Substitutions in a minibinder against Pre-mRNA-splicing factor 18

Target, Pre-mRNA-splicing factor 18: MDIITKFLKFLLGVWAKELNAREDYVKRSVQGKLNSATQKQTESYLRPLFRKLRKRNLPADIKESITDIIKFMLQREYVKANDAYLQMAIGNAPWPIGVTMVGIHARTGREKIFSKHVAHVLNDETQRKYIQGLKRLMTICQKHFPTDPSKCVEYNAL

Starting binder: MKTRKELYDEFVKEMNEKFANITPKLREYMDLQLEVIRKSSDPKALLRVSLKILGKVEDKDFANFLKITAAIFGLVGKIQKADEENQ

Co-folded model of the target and the binder:
């Protein structure tokens, strides 16, 4: 099983276990049902990603970006994971800083590459959905595996 | 040939029209990102604000947040390109 798939399924399981451990009255409340539905939706959003990984049909640059995000999460470097995530979500380059790619390299065609990648992501509903699923799991990962506040991101609650 | 101010003003008009029906909170976030670019075309400042918003944005606003953020980074690129052509 691909390391991306193994880790993301682990986080889905951690999240499901948390939700199932709640008292019955909480689980059956309006908010409790919404939380459970969100976790199930996230499983659904990620299923195409897992299929593409299994069939080796995921673009190599996207796979590399997700791998980097997961490496940062494994190191509990959540600020770095969040930075890598945003660059993937609005750009495709495995370049170190998105700002330098947008600003500095516009003259060399990097702006064109960056714009093309962003358009690709935003025009693909399946890809947008598993990108959103990954963001939700980053929130879950930090919640369950906290670290130094300087390495943590201020996430909204799911 | 358009000035920075003309590019910005046209872009803001387009964004307000395209995203007229977003949540009040997402509009607040969009206005924060636009304000950074109104005063400076510094991509690092925009990136820092955008990362803070990414952590806080609600699920219902996520798709629109990505569209808005990508568009604003695109504006920075257009301003930089226009500045190069005016050199």
């Amino acid at each position: 099983m691909d390391i991306i798939t193994k880790f993301l399924k682990f986080l889905l399981g951690v999240w499901a276990k948390e939700l199932n451990a709640r008292e019955d009255y909480v689980k059956r409340s309006v908010q409790g049902k919404l939380n459970s539905a969100t976790q199930k939706q996230t499983e659904s959003y990620l299923r195409p990603l897992f299929r593409k990984l299994r069939k080796r049909n995921l673009p190599a640059d996207i796979k590399e970006s997700i791998t980097d995000i997961i490496k940062f999460m494994l190191q509990r470097e959540y600020v770095k994971a969040n930075d890598a995530y945003l660059q993937m979500a609005i750009g495709n380059a495995p370049w170190p800083i998105g700002v330098t790619m947008v600003g500095i390299h516009a003259r060399t065609g990097r702006e064109k590459i960056f714009s093309k990648h962003v358009a690709h992501v935003l025009n693909d509903e399946t890809q947008r959905k598993y990108i959103q699923g990954l963001k939700r799991l980053m929130t879950i990962c930090q919640k369950h595996f906290p670290t130094d506040p300087s390495k943590c991101v201020e996430y909204n609650a799911l | 040939m358009k000035t920075r101010k003309e590019l910005y003003d046209e872009f803001v008009k387009e964004m307000n029209e395209k995203f007229a029906n977003i949540t009040p909170k997402l509009r607040e976030y969009m206005d924060l990102q636009l304000e950074v670019i109104r005063k400076s075309s510094d991509p690092k400042a925009l990136l820092r604000v955008s990362l803070k918003i990414l952590g806080k944005v609600e699920d219902k606003d996520f798709a629109n947040f990505l569209k808005i953020t990508a568009a604003i980074f695109g504006l920075v690129g257009k301003i930089q390109k226009a500045d190069e052509e005016n050199q």

All structures and outcomes here are computed rather than measured, with each effect judged by comparing predicted interfaces.

The first mutant, Leu66→Tyr, scores below the starting design. In binder helix 4, Leu66 rests against a nonpolar patch made of target Ala89, Ile90 and Leu122. With tyrosine there, the binder cannot be placed reliably, so the new contacts are unknown. A rigid ring tipped with a hydroxyl may be too bulky for the patch. The starting design remains the incumbent, the best design so far and the basis of the next mutant.

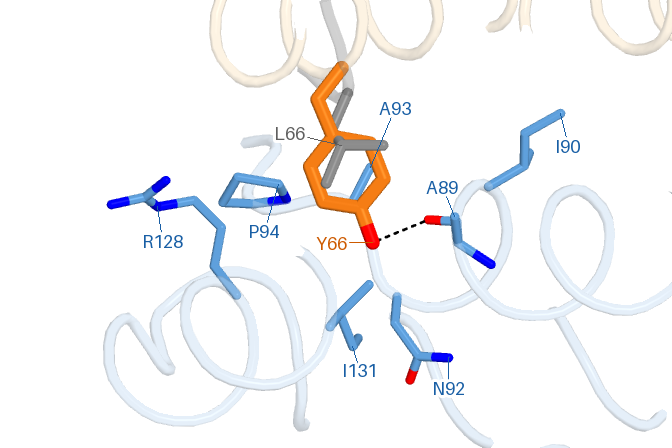
Leu66→Tyr, with the old side chain in gray, the new one in orange, and target residues including Ala89, Ile90 and Arg128 in blue. Dashes in these pictures mark polar contacts in a single prediction; a bond that most other predictions lack is treated as absent in the text.

Leu66→Ile is predicted to be harmless, scoring about level with the incumbent. Isoleucine still meets target Ala89 and Leu122, but the binder moves and this position loses touch with Ile90. A hydrophobic side chain of the same size apparently does much the same job, and Leu66 stays.

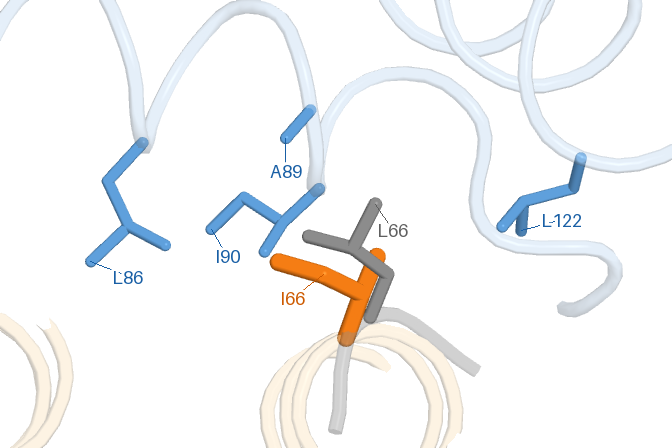
Leu66→Ile beside target Leu86, Ala89, Ile90 and Leu122.

With Ala63→Asp, the design is predicted to bind better. This helix 4 alanine only grazes target Arg128, whereas aspartate forms a salt bridge with it. The binder settles differently and gives up the backbone hydrogen bond from its Leu51 to target Asn82, but the charge pair seems to outweigh that loss. Asp63 is carried forward in the new incumbent.

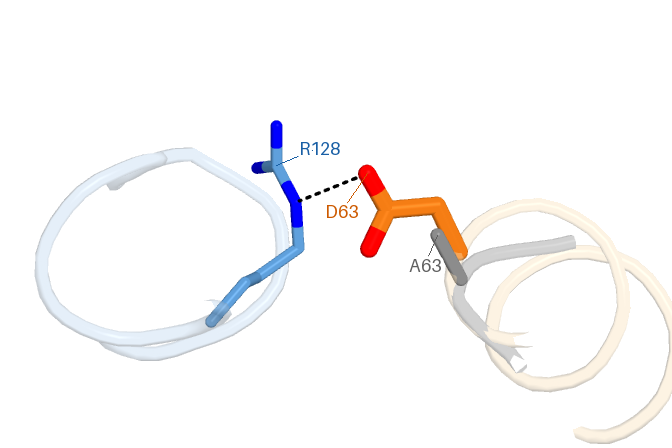
Ala63→Asp and target Arg128.

Leu66→Met is predicted to be harmful. In the incumbent, binder Leu66 now leans on target Ala89, and methionine does likewise, although the binder changes position. The contacts do not explain the result, though the more flexible methionine may cost more to hold in place. Leucine is retained.

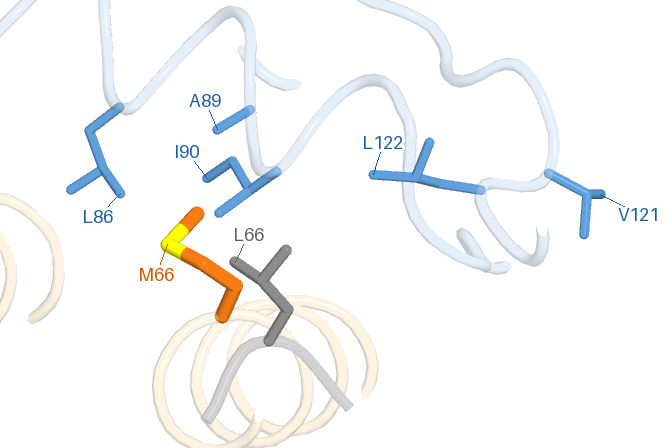
Leu66→Met among target Leu86, Ala89, Ile90, Val121 and Leu122.

The Gly55→Met mutant scores below the incumbent and is dropped. Gly55, in binder helix 3, makes a main-chain hydrogen bond with the main chain of Asn156 in a target loop. Methionine replaces this with packing against target Tyr155, and binder Leu51 loses contact with target Asp83. Having no side chain probably lets glycine bring the two backbones close enough to bond.

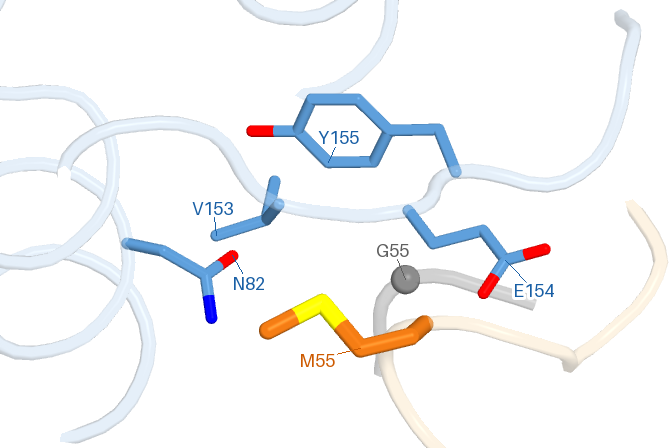
Gly55→Met near target Asn82, Val153, Glu154 and Tyr155.

Asp63→Gly gives a design predicted to bind worse. Glycine hardly reaches target Arg128, so that salt bridge disappears. Another appears between binder Glu84 and target Arg110, but it evidently does not compensate. Glycine also tends to loosen helices, which could add to the cost.

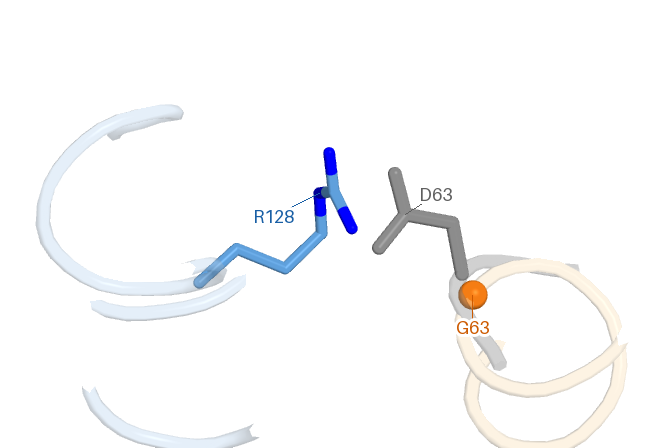
Asp63→Gly next to target Arg128.

Asp63→Ser also scores below the incumbent. Serine is polar but short and uncharged, and it makes only glancing contact with target Arg128. Since alanine, glycine and serine all trail aspartate, the negative charge is the likely source of the benefit. Asp63 stays.

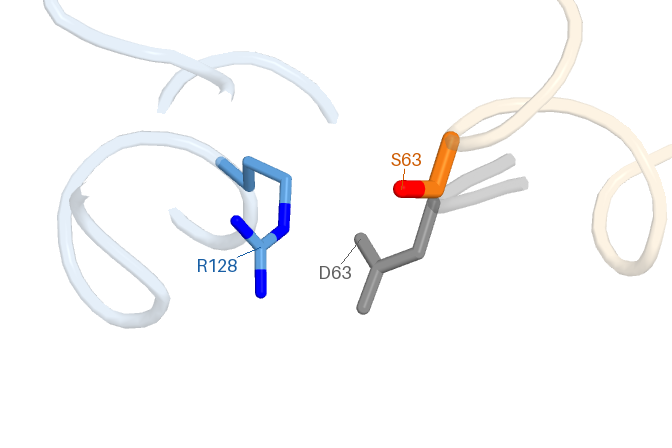
Asp63→Ser shown with target Arg128.

The substitution Ser50→Tyr is predicted to be harmful. Ser50 lies in binder helix 3 and just brushes target Leu86. The mutant yields no dependable arrangement of the complex, so any explanation is tentative, but there may be too little room between the helices for an aromatic ring. Serine is kept.

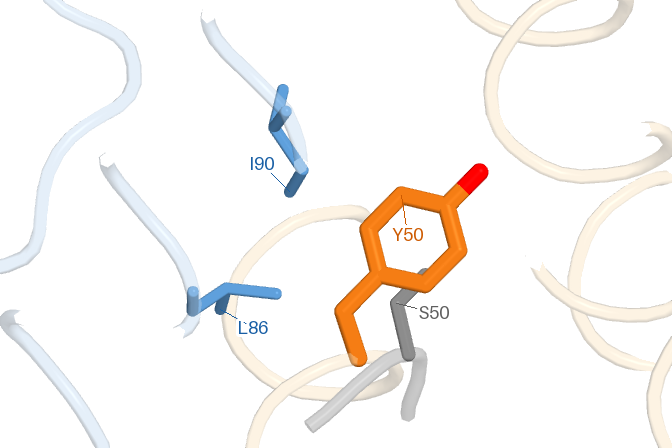
Ser50→Tyr beside target Leu86 and Ile90.

The Gly55→Glu mutant is predicted to bind worse than the incumbent. The backbone hydrogen bond to target Asn156 is lost again, and the binder shifts, with glutamate lying against target Val153. A charged and a nonpolar replacement now share the same loss, which suggests that the trouble is bulk at this position. Gly55 remains.

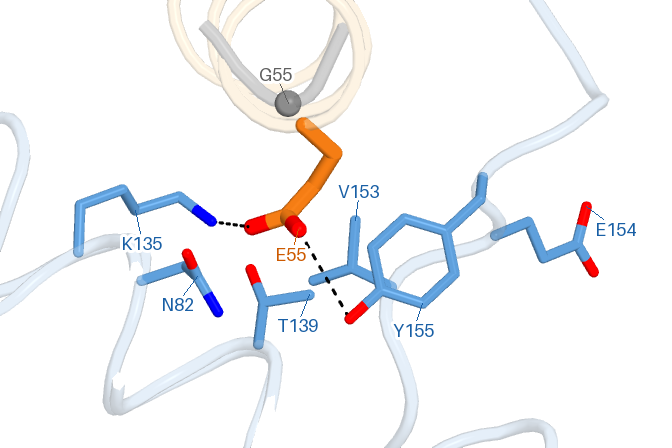
Gly55→Glu with target residues including Lys135, Val153, Glu154 and Tyr155.

Leu54→Lys scores far below the incumbent and is discarded. From helix 3, binder Leu54 nestles against target Tyr85, Leu86 and Lys135, and its backbone hydrogen-bonds to Lys135. No trustworthy placement emerges for the mutant. Lysine would put a positive charge in a largely nonpolar site beside another lysine, a plausible reason for so large a drop.

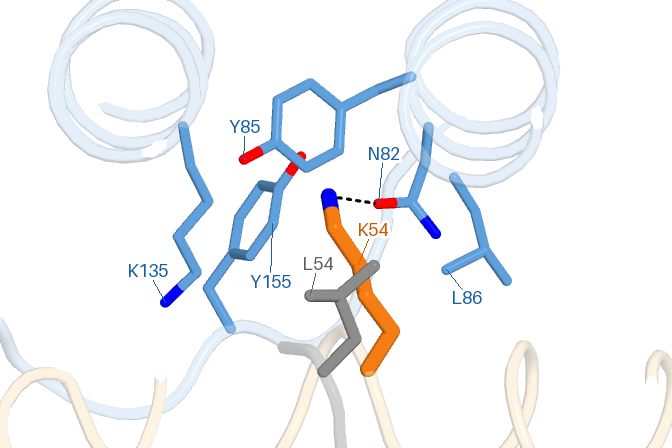
Leu54→Lys among target Asn82, Tyr85, Leu86, Lys135 and Tyr155.

Pro43→Leu is predicted to be helpful. Pro43, in binder helix 3, scarcely touches target Pro96, and leucine has no consistent target contact in this mutant, so direct contacts do not account for the gain. The binder does reposition, and removing proline's backbone constraint may change how the helix sits. This mutant becomes the incumbent, carrying Leu43 along with Asp63.

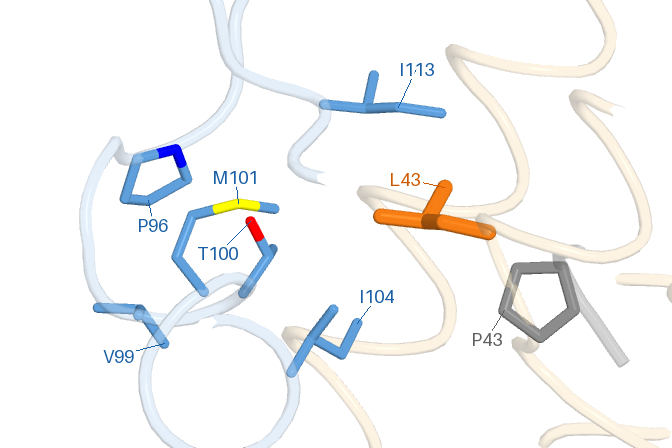
Pro43→Leu with target residues including Pro96, Val99, Thr100 and Met101.

With Asp59→Met, predicted binding is far worse. Asp59, in binder helix 4, forms a salt bridge with target Arg136 and hydrogen-bonds to target Gln132 through both backbone and side chain. The mutant's position on the target is uncertain. Methionine cannot reproduce the carboxylate's interactions, so the substitution probably removes a polar anchor. Asp59 is retained.

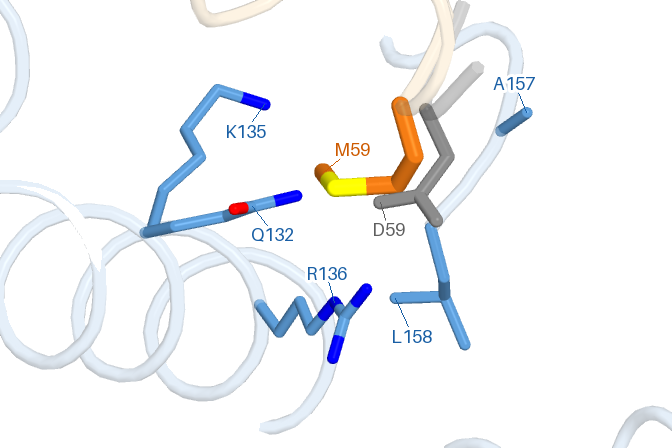
Asp59→Met near target Gln132, Lys135, Arg136 and Leu158.

Ala70→Val scores above the incumbent. Alanine at this helix 4 position contacts target Ile90, while valine reaches Val118 and Leu122 as well. As the binder adjusts, its Phe62 gains contact with target Ile131 and its Thr69 leaves Ile90. The added methyl groups appear to fill nonpolar space between target helices. Val70 joins Leu43 and Asp63 in the incumbent.

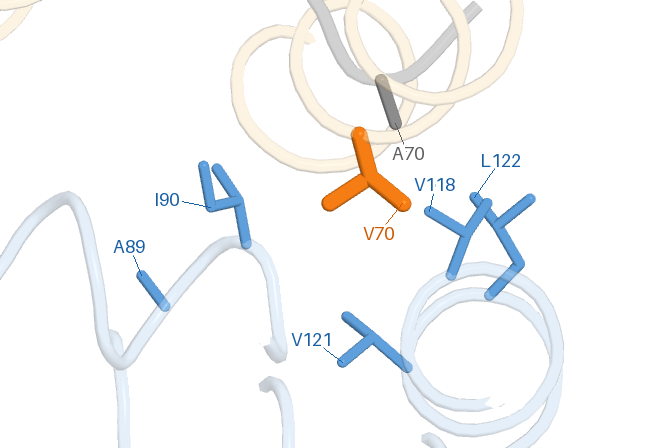
Ala70→Val among target Ala89, Ile90, Val118, Val121 and Leu122.

Gly74→Ile is predicted to be harmless, with no clear change either way. Gly74, a turn further along binder helix 4, only skims target Phe114. Isoleucine lies against both Phe114 and Val118, and a salt bridge forms between binder Lys56 and target Glu154. The contacts do not reveal why these additions bring no advantage, and the substitution is not carried forward.

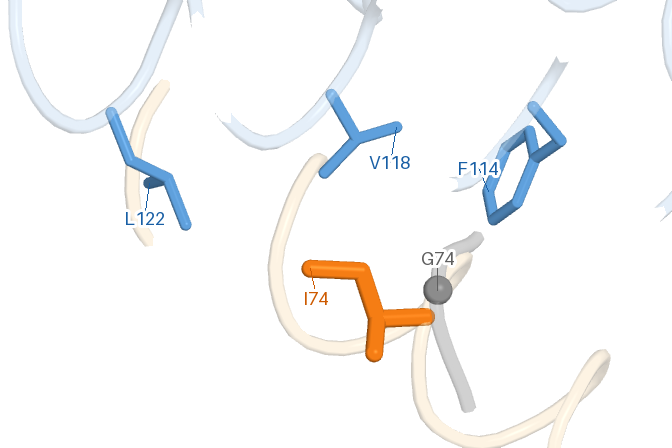
Gly74→Ile beside target Phe114, Val118 and Leu122.

The Val70→Asn mutant scores far below the incumbent. Asparagine hydrogen-bonds to the backbone of target Ile90 and still touches Ile90 and Leu122, but no longer Val118. The binder moves, and its Leu66 and Lys67 come away from target Arg128, while its Thr69 regains Ile90 and its Lys56 pairs with target Glu154. Burying a polar amide among hydrophobic side chains likely costs more than the new interactions return. Val70 stays.

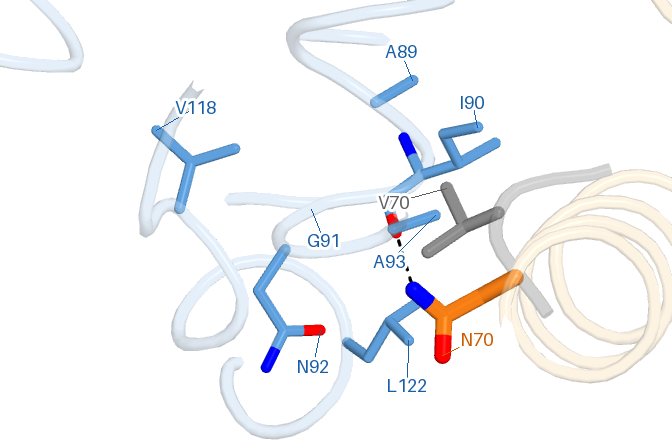
Val70→Asn with target residues including Ile90, Val118 and Leu122.

The best design overall is Pro43→Leu/Ala63→Asp/Ala70→Val, which scores far above the starting design and has a confidently predicted interface.

Final binder: MKTRKELYDEFVKEMNEKFANITPKLREYMDLQLEVIRKSSDLKALLRVSLKILGKVEDKDFDNFLKITVAIFGLVGKIQKADEENQ

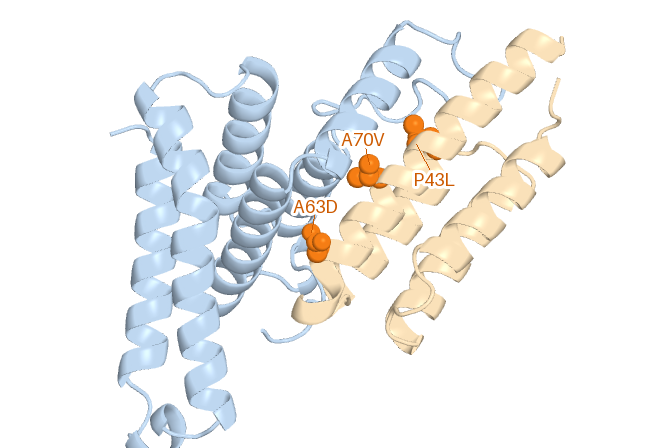
The whole final complex, with the target in pale blue, the binder in pale orange, and binder Leu43, Asp63 and Val70 as orange spheres.

Against this target, the predictions favor a hydrophobic core supplied by binder helices 3 and 4. In the final model, binder Leu47, Leu51 and Leu54 cover the target helix bearing Asn82, Tyr85 and Leu86, while binder Phe62 sits against target Tyr85, Ile131, Gln132 and Lys135. Binder Leu66, Val70 and Phe73 extend the core over target Ala89, Ile90, Val118, Val121 and Leu122. Where tested, the core suits medium-sized aliphatic side chains: leucine at 54, leucine or isoleucine at 66, and valine at 70.

Around that core, the predictions favor aspartates at binder positions 59 and 63, facing target Arg136 and Arg128, and glycine at 55, where the backbone meets target Asn156. Leucine is preferred to proline at binder position 43, and it touches target Trp95 in the final model, although its benefit appears before that contact does. The binder changes to avoid are a charge at 54, a polar amide at 70, loss of either aspartate, large side chains at 50 or 55, and tyrosine or methionine at 66. Extra hydrophobic bulk at 74 is tolerated, but added contact alone does not ensure better predicted binding.